The target is a DUF6415 family natural product biosynthesis protein from Streptomyces, possibly just one domain of it. The site is a mostly helical surface with an adjoining loop rich in glycine and aspartate, and the binder is a nanobody.

Target sequence: MKPLEAIVDDIGDVLAEQDPRESEFGEIAERLRGDLLRLVVIANAAGDGDGDAEVCRHLQRAHTLRSEALPDGSRQALGHLRRMAGVVNDLFERLAETNIVKEVG

Starting nanobody: QVQLVETGGGLVQAGGSLRLSCAASGNTSGINIMGWYRQAPGKQRELVAAIEDGGDTDYADSVQGRFTISRDNAKNAVYLQMNSLTPEDTAVYFCNALVVSDDDGYPYPDYWGQGTQVTVSS

This is the structural model for those sequences.
Amino acid sequence: MKPLEAIVDDIGDVLAEQDPRESEFGEIAERLRGDLLRLVVIANAAGDGDGDAEVCRHLQRAHTLRSEALPDGSRQALGHLRRMAGVVNDLFERLAETNIVKEVG
Amino acid sequence: QVQLVETGGGLVQAGGSLRLSCAASGNTSGINIMGWYRQAPGKQRELVAAIEDGGDTDYADSVQGRFTISRDNAKNAVYLQMNSLTPEDTAVYFCNALVVSDDDGYPYPDYWGQGTQVTVSS
Repeated sequence: MKPLEAIVDDIGDVLAEQDPRESEFGEIAERLRGDLLRLVVIANAAGDGDGDAEVCRHLQRAHTLRSEALPDGSRQALGHLRRMAGVVNDLFERLAETNIVKEVG
Repeated sequence: QVQLVETGGGLVQAGGSLRLSCAASGNTSGINIMGWYRQAPGKQRELVAAIEDGGDTDYADSVQGRFTISRDNAKNAVYLQMNSLTPEDTAVYFCNALVVSDDDGYPYPDYWGQGTQVTVSS
């Protein structure tokens, strides 16, 4: 199972100032898909967030992005990775705001 | 509405194996994630294993390598193979199905089974 600290690292790999190399896009996409699943199951296990509008909105965004293949073009693929990382970040922050997860370090 | 029925729980000796099954019926379109959660007496419910409709999985650290989740999308069923069981695995195991719609529907529902008892004796 991936630690929450690694999720933060994955966000940084995509949203930091320097873009990742195109040769890494596939691996990054796989990591971000795992991050989205991990956060969704954490939210579901908590159970008491069932009506939280922002969590539900982010779950829908996550489902959409997880179901789409990475686009063929390099610029389009990077855009997709950035949207995935954005959803990971938004979901992580909302769960932290509601004390379902705790920031590490 | 979705109904979840768990089967396969029971009493087993430490080191043994069990296979849990969960079948979904009713309006099963839109089920995205199915999984198993467990709750031992005096503890909070925790993830055991989850599987997305595309095949991605997530496992609790305590079961990684010992348990395997699998899914039959045609039957809307999910299975949990539990090997090398220890008394610390004793709990009520719940099946869960999370429905995610591409509509603006909010909140979107998840569904829980009634639970099945797994007891691992030393």

Residues are numbered sequentially along each chain, without an antibody numbering scheme. Every structure and every gain, loss or tie below is a computed estimate, not a measurement. Each mutant changes the binder in the best design so far and is compared with that design.

## Mutant 1

What follows from swapping I to V at position 33, Y to R at position 106 and D to L at position 110? In CDR1, I33 rests on target L37 and V40. In CDR3, Y106 lies against target G51, D52, A53 and C56, with hydrogen bonds to the backbone of the first two, while D110 sits near the like-charged target D50.

The modelled interaction gets stronger, and all three swaps are carried forward. V33 keeps only target L37, R106 has no lasting contact, and L110 settles against target N44 and G47. Replacing a repelled charge with a packing side chain plausibly helps, though no swap is isolated here.

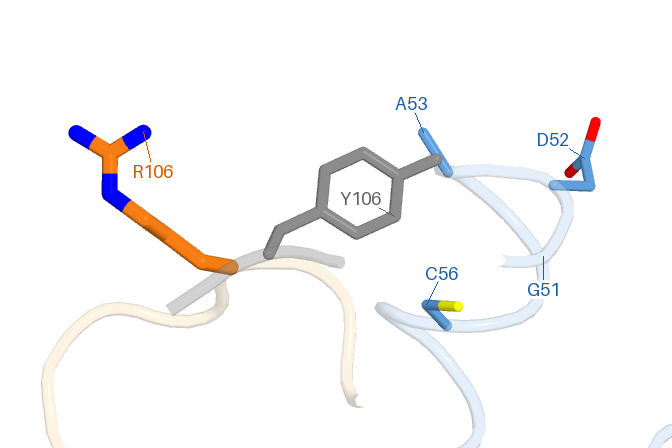
Y to R at position 106 beside target G51, D52, A53 and C56, with the old side chain gray, the new one orange and target residues blue. Each close-up shows one of several predicted models, with close polar atoms joined by dashes; the description keeps to bonds found in a majority of the models.

## Mutant 2

How does the binder fare with N to P at position 32, R to V at position 106 and L to D at position 110? N32 hydrogen-bonds to target H63, R106 has no stable partner, and L110 contacts target N44 and G47.

This mutant comes out behind in the prediction. P32 touches target H63 without the hydrogen bond, V106 finds no partner, and D110 only grazes target N44, G47 and G49. The lost bond and the acid's return beside an acidic loop could both contribute.

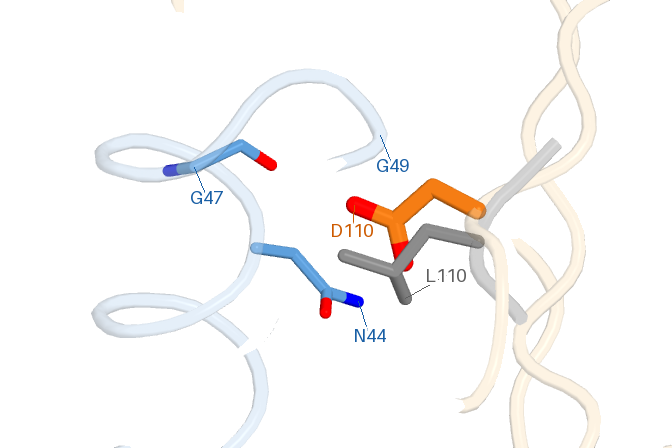
L to D at position 110, with target N44, G47 and G49.

## Mutant 3

E52 in CDR2 leans on target L37 and forms a salt bridge with target R66, while Y108 in CDR3 brushes target G49, D50 and C56. What do E to G at position 52 and Y to S at position 108 do?

The pair is predicted to diminish binding, and the model cannot place the binder reliably. Glycine cannot make the salt bridge and serine lacks the ring, so either loss may matter.

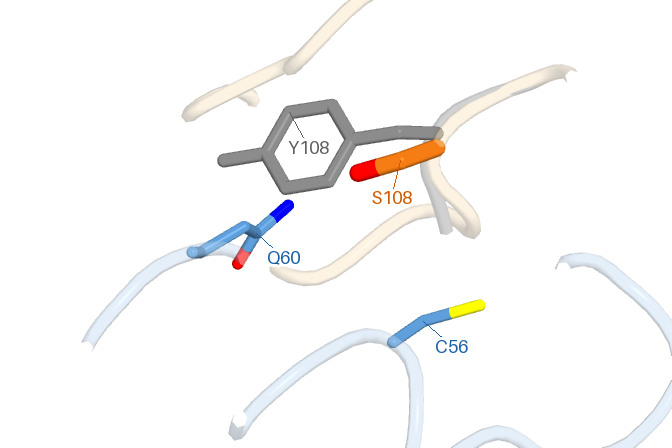
Y to S at position 108, with target C56 and Q60.

## Mutant 4

What about D to W at position 56 with Y to D at position 108? At this stage D56 in CDR2 only skims target R33, L37 and R66, and Y108 skims target G49, D50 and C56.

The modelled interaction gets weaker. W56 lies against target E30 and R33, and D108 makes slight contact with target C56, L59 and Q60. The swaps remove an acid near arginines and add one near the acidic loop, both probably unfavorable.

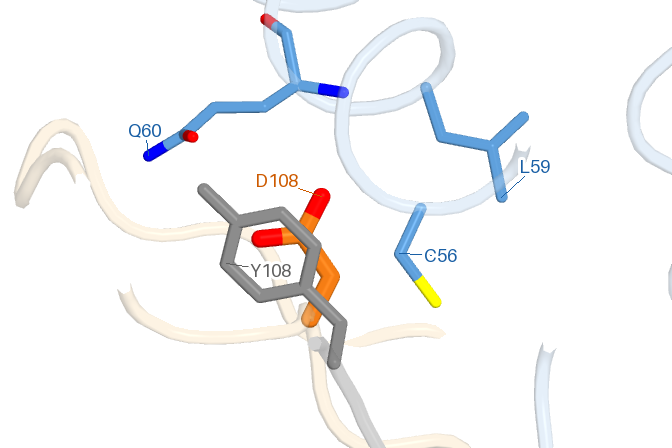
Y to D at position 108, with target C56, L59 and Q60.

## Mutant 5

Does E to D at position 52 matter, given that the glutamate touches target L37 and pairs with target R66?

Predicted binding is about unchanged, and E52 stays. The shorter acid loses target L37 but keeps the salt bridge, suggesting that charge counts for more than length here.

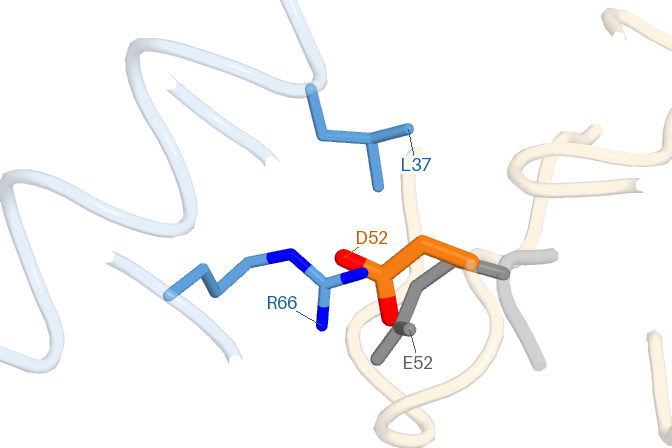
E to D at position 52, with target L37 and R66.

## Mutant 6

D102 in CDR3 just reaches target Q60. What is the effect of D to N at position 102?

The mutant comes out roughly level in the prediction and is not kept. N102 grazes target Q60 in the same way, so the charge seems to do little at this peripheral spot.

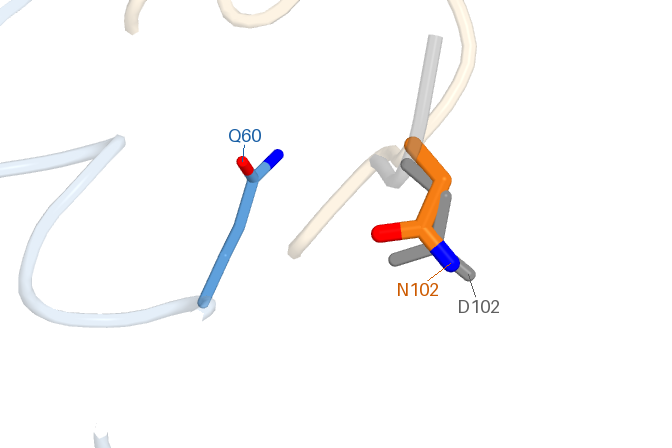
D to N at position 102 near target Q60, with the old binder overlaid on the new pose.

## Mutant 7

In CDR3, V100 sits against target H63 and P109 has no regular contact. How do V to L at position 100 and P to I at position 109 play out?

Together they are predicted to boost binding, and both are kept. L100 meets target L59, and I109 lightly touches target G49 and D50. Nearby, binder P107 now rests on target D50, and binder Y108 contacts target D52 and makes a backbone-to-backbone hydrogen bond with target G51. The hydrophobic leucine pairing may help, as may a reseated CDR3 once the proline is gone.

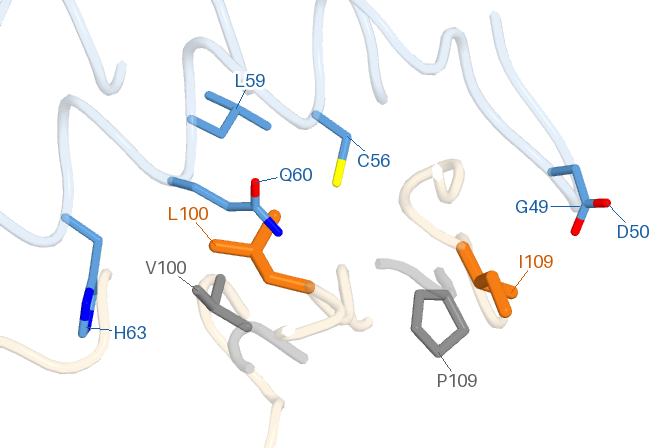
V to L at position 100 and P to I at position 109, with target G49, D50, C56, L59, Q60 and H63.

## Mutant 8

D53 in CDR2 hydrogen-bonds to target H63. Where does D to I at position 53 lead?

It comes out ahead in the prediction and joins the best design so far. I53 hardly touches target H63, and binder Y37 loses a hydrogen bond to the backbone of target V41. The contacts do not explain the gain.

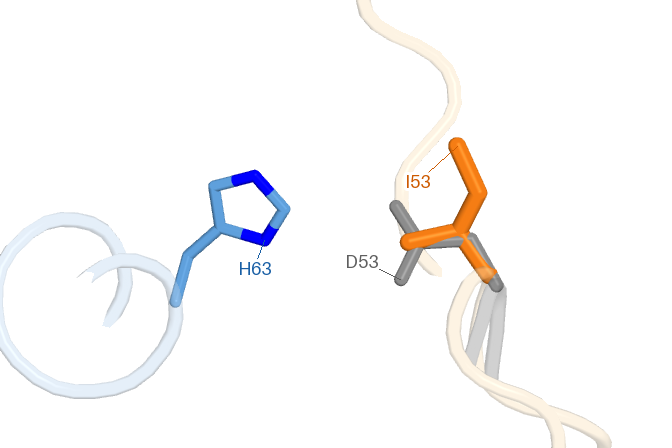
D to I at position 53, with target H63.

## Mutant 9

N32 now makes only glancing contact with target H63. What does N to E at position 32 bring?

The modelled interaction gets much weaker, with no dependable pose. So slight a contact cannot account for this; the longer, charged side chain may disturb CDR1 or its approach to the target.

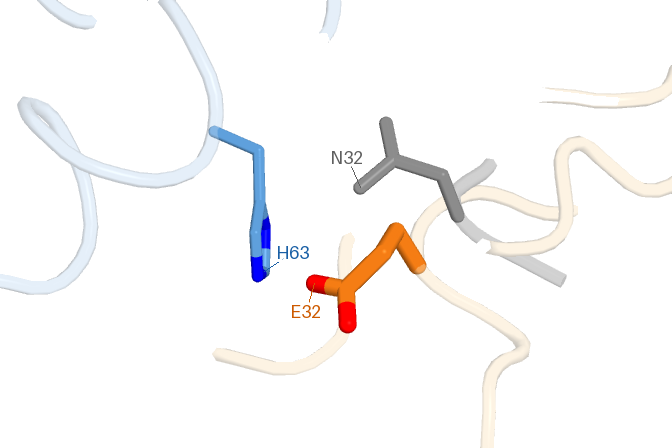
N to E at position 32, with target H63.

## Mutant 10

What happens with L to K at position 98, L to Y at position 100 and L to F at position 110? L98 and L100 both contact target L59, and L100 also meets target Q60. L110 nestles against target N44, G47 and D48, its backbone hydrogen-bonded to that of target G49.

The trio is predicted to diminish binding sharply, and the binder's placement becomes uncertain. A charge beside target L59 or bulky rings in spaces that fit leucine could be responsible.

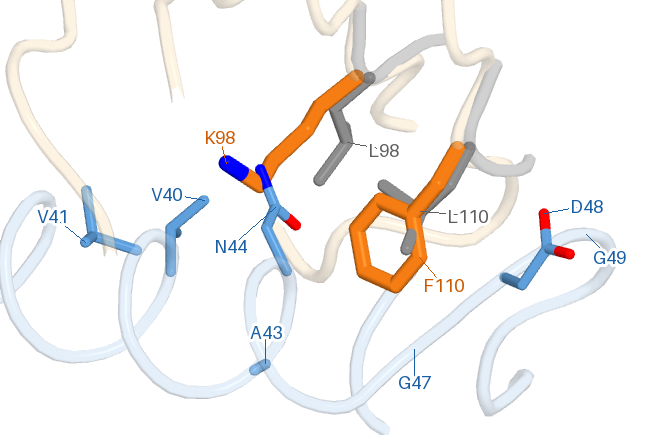
L to F at position 110 and L to K at position 98, overlaid on the earlier pose with target V40, V41, A43, N44, G47, D48 and G49.

## Mutant 11

N32 brushes target H63, and D56 now forms salt bridges with target R33 and R66. How does N to E at position 32 combine with D to N at position 56?

The combination falls far behind in the prediction and yields no trustworthy pose. Asparagine cannot form those salt bridges, but E32 alone already gives a large predicted loss, so the share due to N56 is unclear.

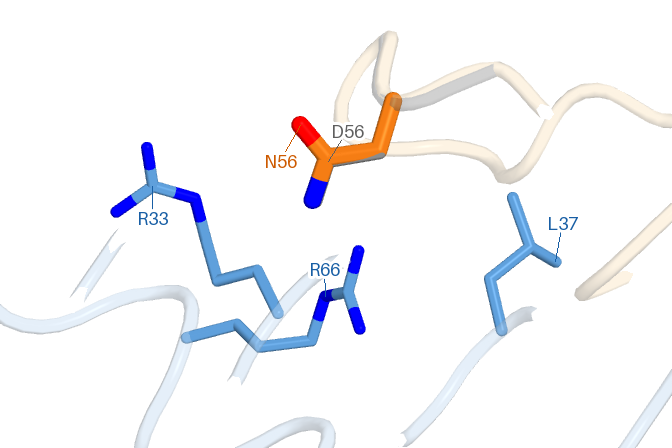
D to N at position 56, overlaid on the earlier pose with target R33, L37 and R66.

## Mutant 12

D58 in CDR2 touches target L37 and pairs with target R38. What comes of D to V at position 58?

The swap is predicted to diminish binding. V58 contacts target L37, R38 and V41, but the salt bridge is gone, and binder V33, E52 and D56 each lose some packing. The added hydrophobic contact apparently does not repay these losses.

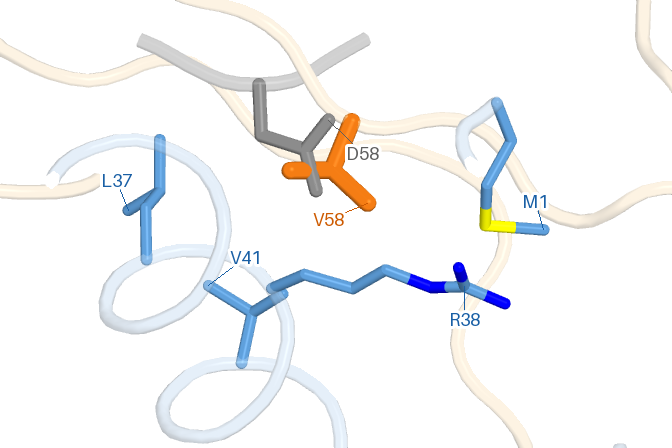
D to V at position 58, with target M1, L37, R38 and V41.

## Mutant 13

L110 fits against target N44, G47 and D48 and shares a backbone hydrogen bond with target G49. What does L to A at position 110 do?

The modelled interaction gets far weaker. A110 merely grazes target N44, the backbone bond disappears, and binder L98 leaves target L59. Leucine's bulk probably helps seat CDR3 against the target loop.

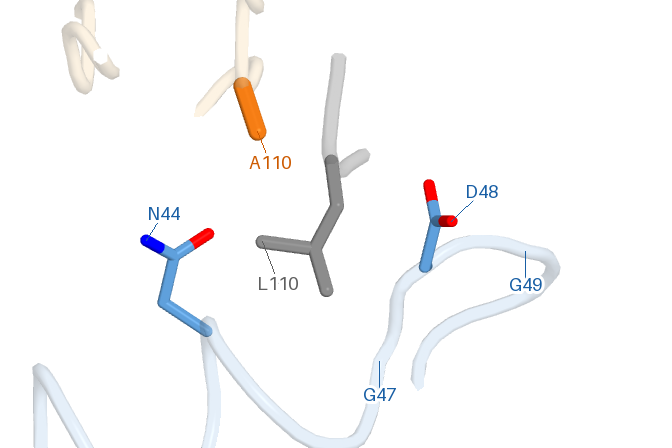
L to A at position 110, with target N44, G47, D48 and G49.

## Mutant 14

N32 lightly touches target H63, and D104 in CDR3 has no consistent partner. What results from N to E at position 32 with D to P at position 104?

This mutant comes out far behind in the prediction. E32 skims target R66 and the backbone of P104 hydrogen-bonds to target Q60, while binder D56 loses both salt bridges. That loss may contribute, but it cannot be assigned to either swap.

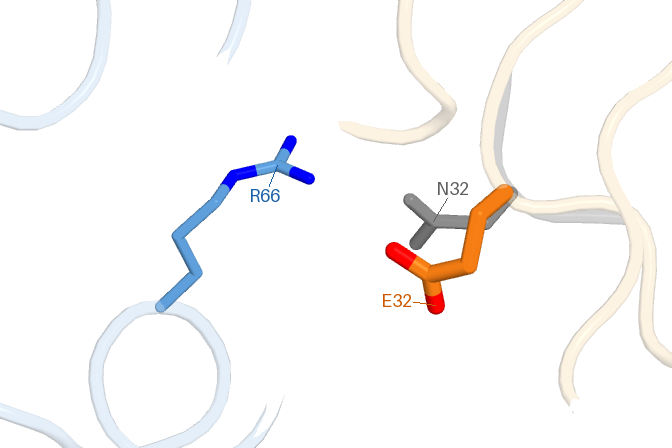
N to E at position 32 near target R66, with the old binder overlaid on the new pose.

## Mutant 15

What does D to P at position 104 do alone, where the aspartate makes no sustained contact?

It is predicted to diminish binding greatly. P104 has no steady partner either, but binder P107 loses target D50 and G51, and binder Y108 loses target D52. Proline restricts the backbone and may bend CDR3 away from the target loop.

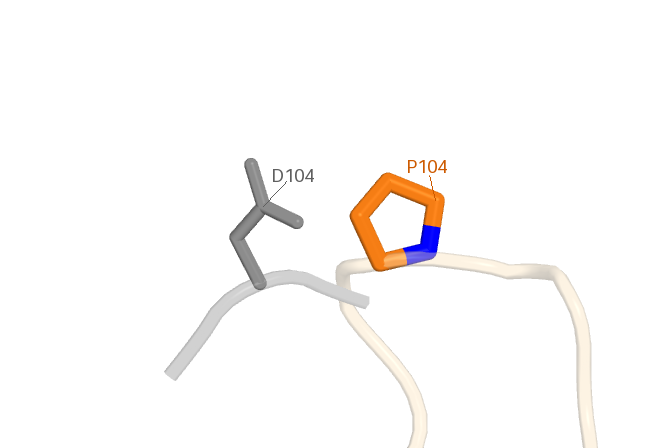
D to P at position 104, with no target residue close enough to draw.

## Mutant 16

D56 bridges target R33 and R66. How does D to N at position 56 fare by itself?

The modelled interaction weakens considerably. N56 only brushes target R33, G34 and L37, and farther away binder L110 and W112 lose target D48. Since asparagine is nearly the same size, the missing charge is the likely cause.

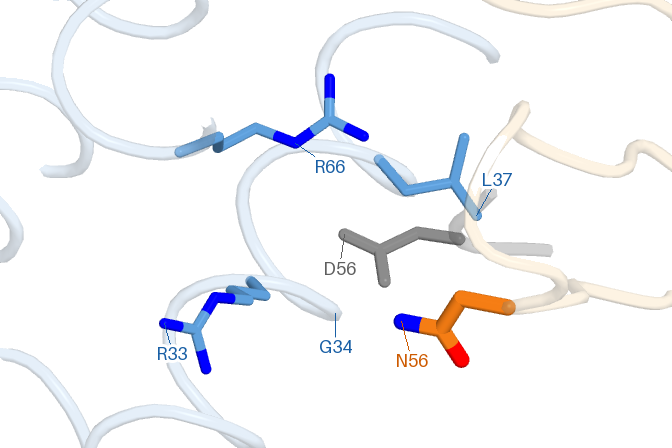
D to N at position 56, with target R33, G34, L37 and R66.

## Mutant 17

I109 makes faint contact with target G49 and D50. What follows from I to Q at position 109?

The mutant lands far behind in the prediction. Q109 has no lasting contact, binder L110 and W112 lose target D48, and W112 loses its hydrogen bond to the backbone of target G47. Isoleucine may act indirectly, by positioning its neighbors.

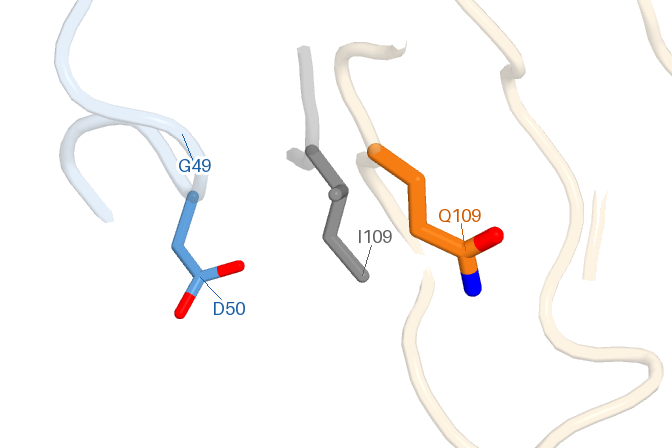
I to Q at position 109, with target G49 and D50.

## Mutant 18

N32 grazes target H63, while D58 touches target L37 and pairs with target R38. What do N to E at position 32 and D to V at position 58 do together?

They are predicted to diminish binding steeply. E32 still only grazes target H63, and V58 contacts target L37 and R38 without a salt bridge. Binder D56 also loses its bridge to target R66, and binder N96 its hydrogen bond to target N44. Each swap is unfavorable alone in the prediction, so both probably contribute.

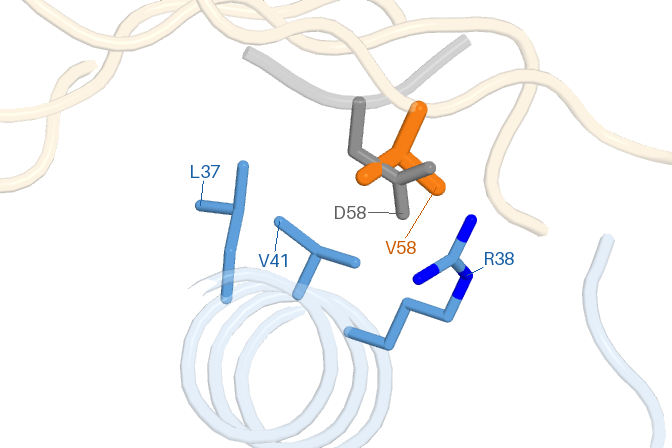
D to V at position 58, with target L37, R38 and V41.

## The resulting design

The best design overall is mutant 8, carrying V33, I53, L100, R106, I109 and L110. It comes out far ahead of the start in the prediction, with a moderately confident interface.

Final sequence: QVQLVETGGGLVQAGGSLRLSCAASGNTSGINVMGWYRQAPGKQRELVAAIEIGGDTDYADSVQGRFTISRDNAKNAVYLQMNSLTPEDTAVYFCNALVLSDDDGRPYILYWGQGTQVTVSS

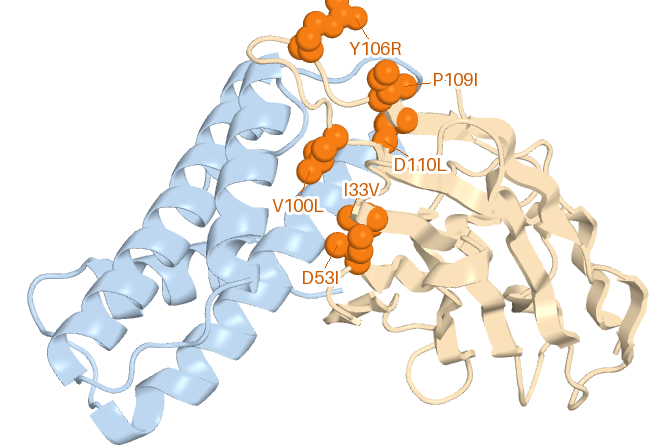
The final complex, with the target pale blue, the binder pale orange and side chains that differ from the start as orange spheres.

## What this target wants

The predictions favor acids in CDR2 facing the target's arginines: binder D56 for R33 and R66, binder D58 for R38, and either E or D at binder position 52 for R66. Binder position 53 does better with isoleucine, for reasons the contacts leave open.

In CDR3 they favor medium-sized aliphatic side chains, with binder L110 against target N44, G47 and D48 and binder I109 beside it. Binder L98 and L100 cover target L59, and binder Y108 lies along target G51, D52, V55 and C56, though these three are only tested alongside other swaps.

The predictions argue against removing the charge at binder position 56 or 58, shrinking 110 to alanine, or placing glutamate at 32, proline at 104 or glutamine at 109. Acids at 108 and 110, near the target's acidic loop, also look unfavorable, on less direct evidence. Even positions that scarcely touch the target need care, probably because they shape the loops that do.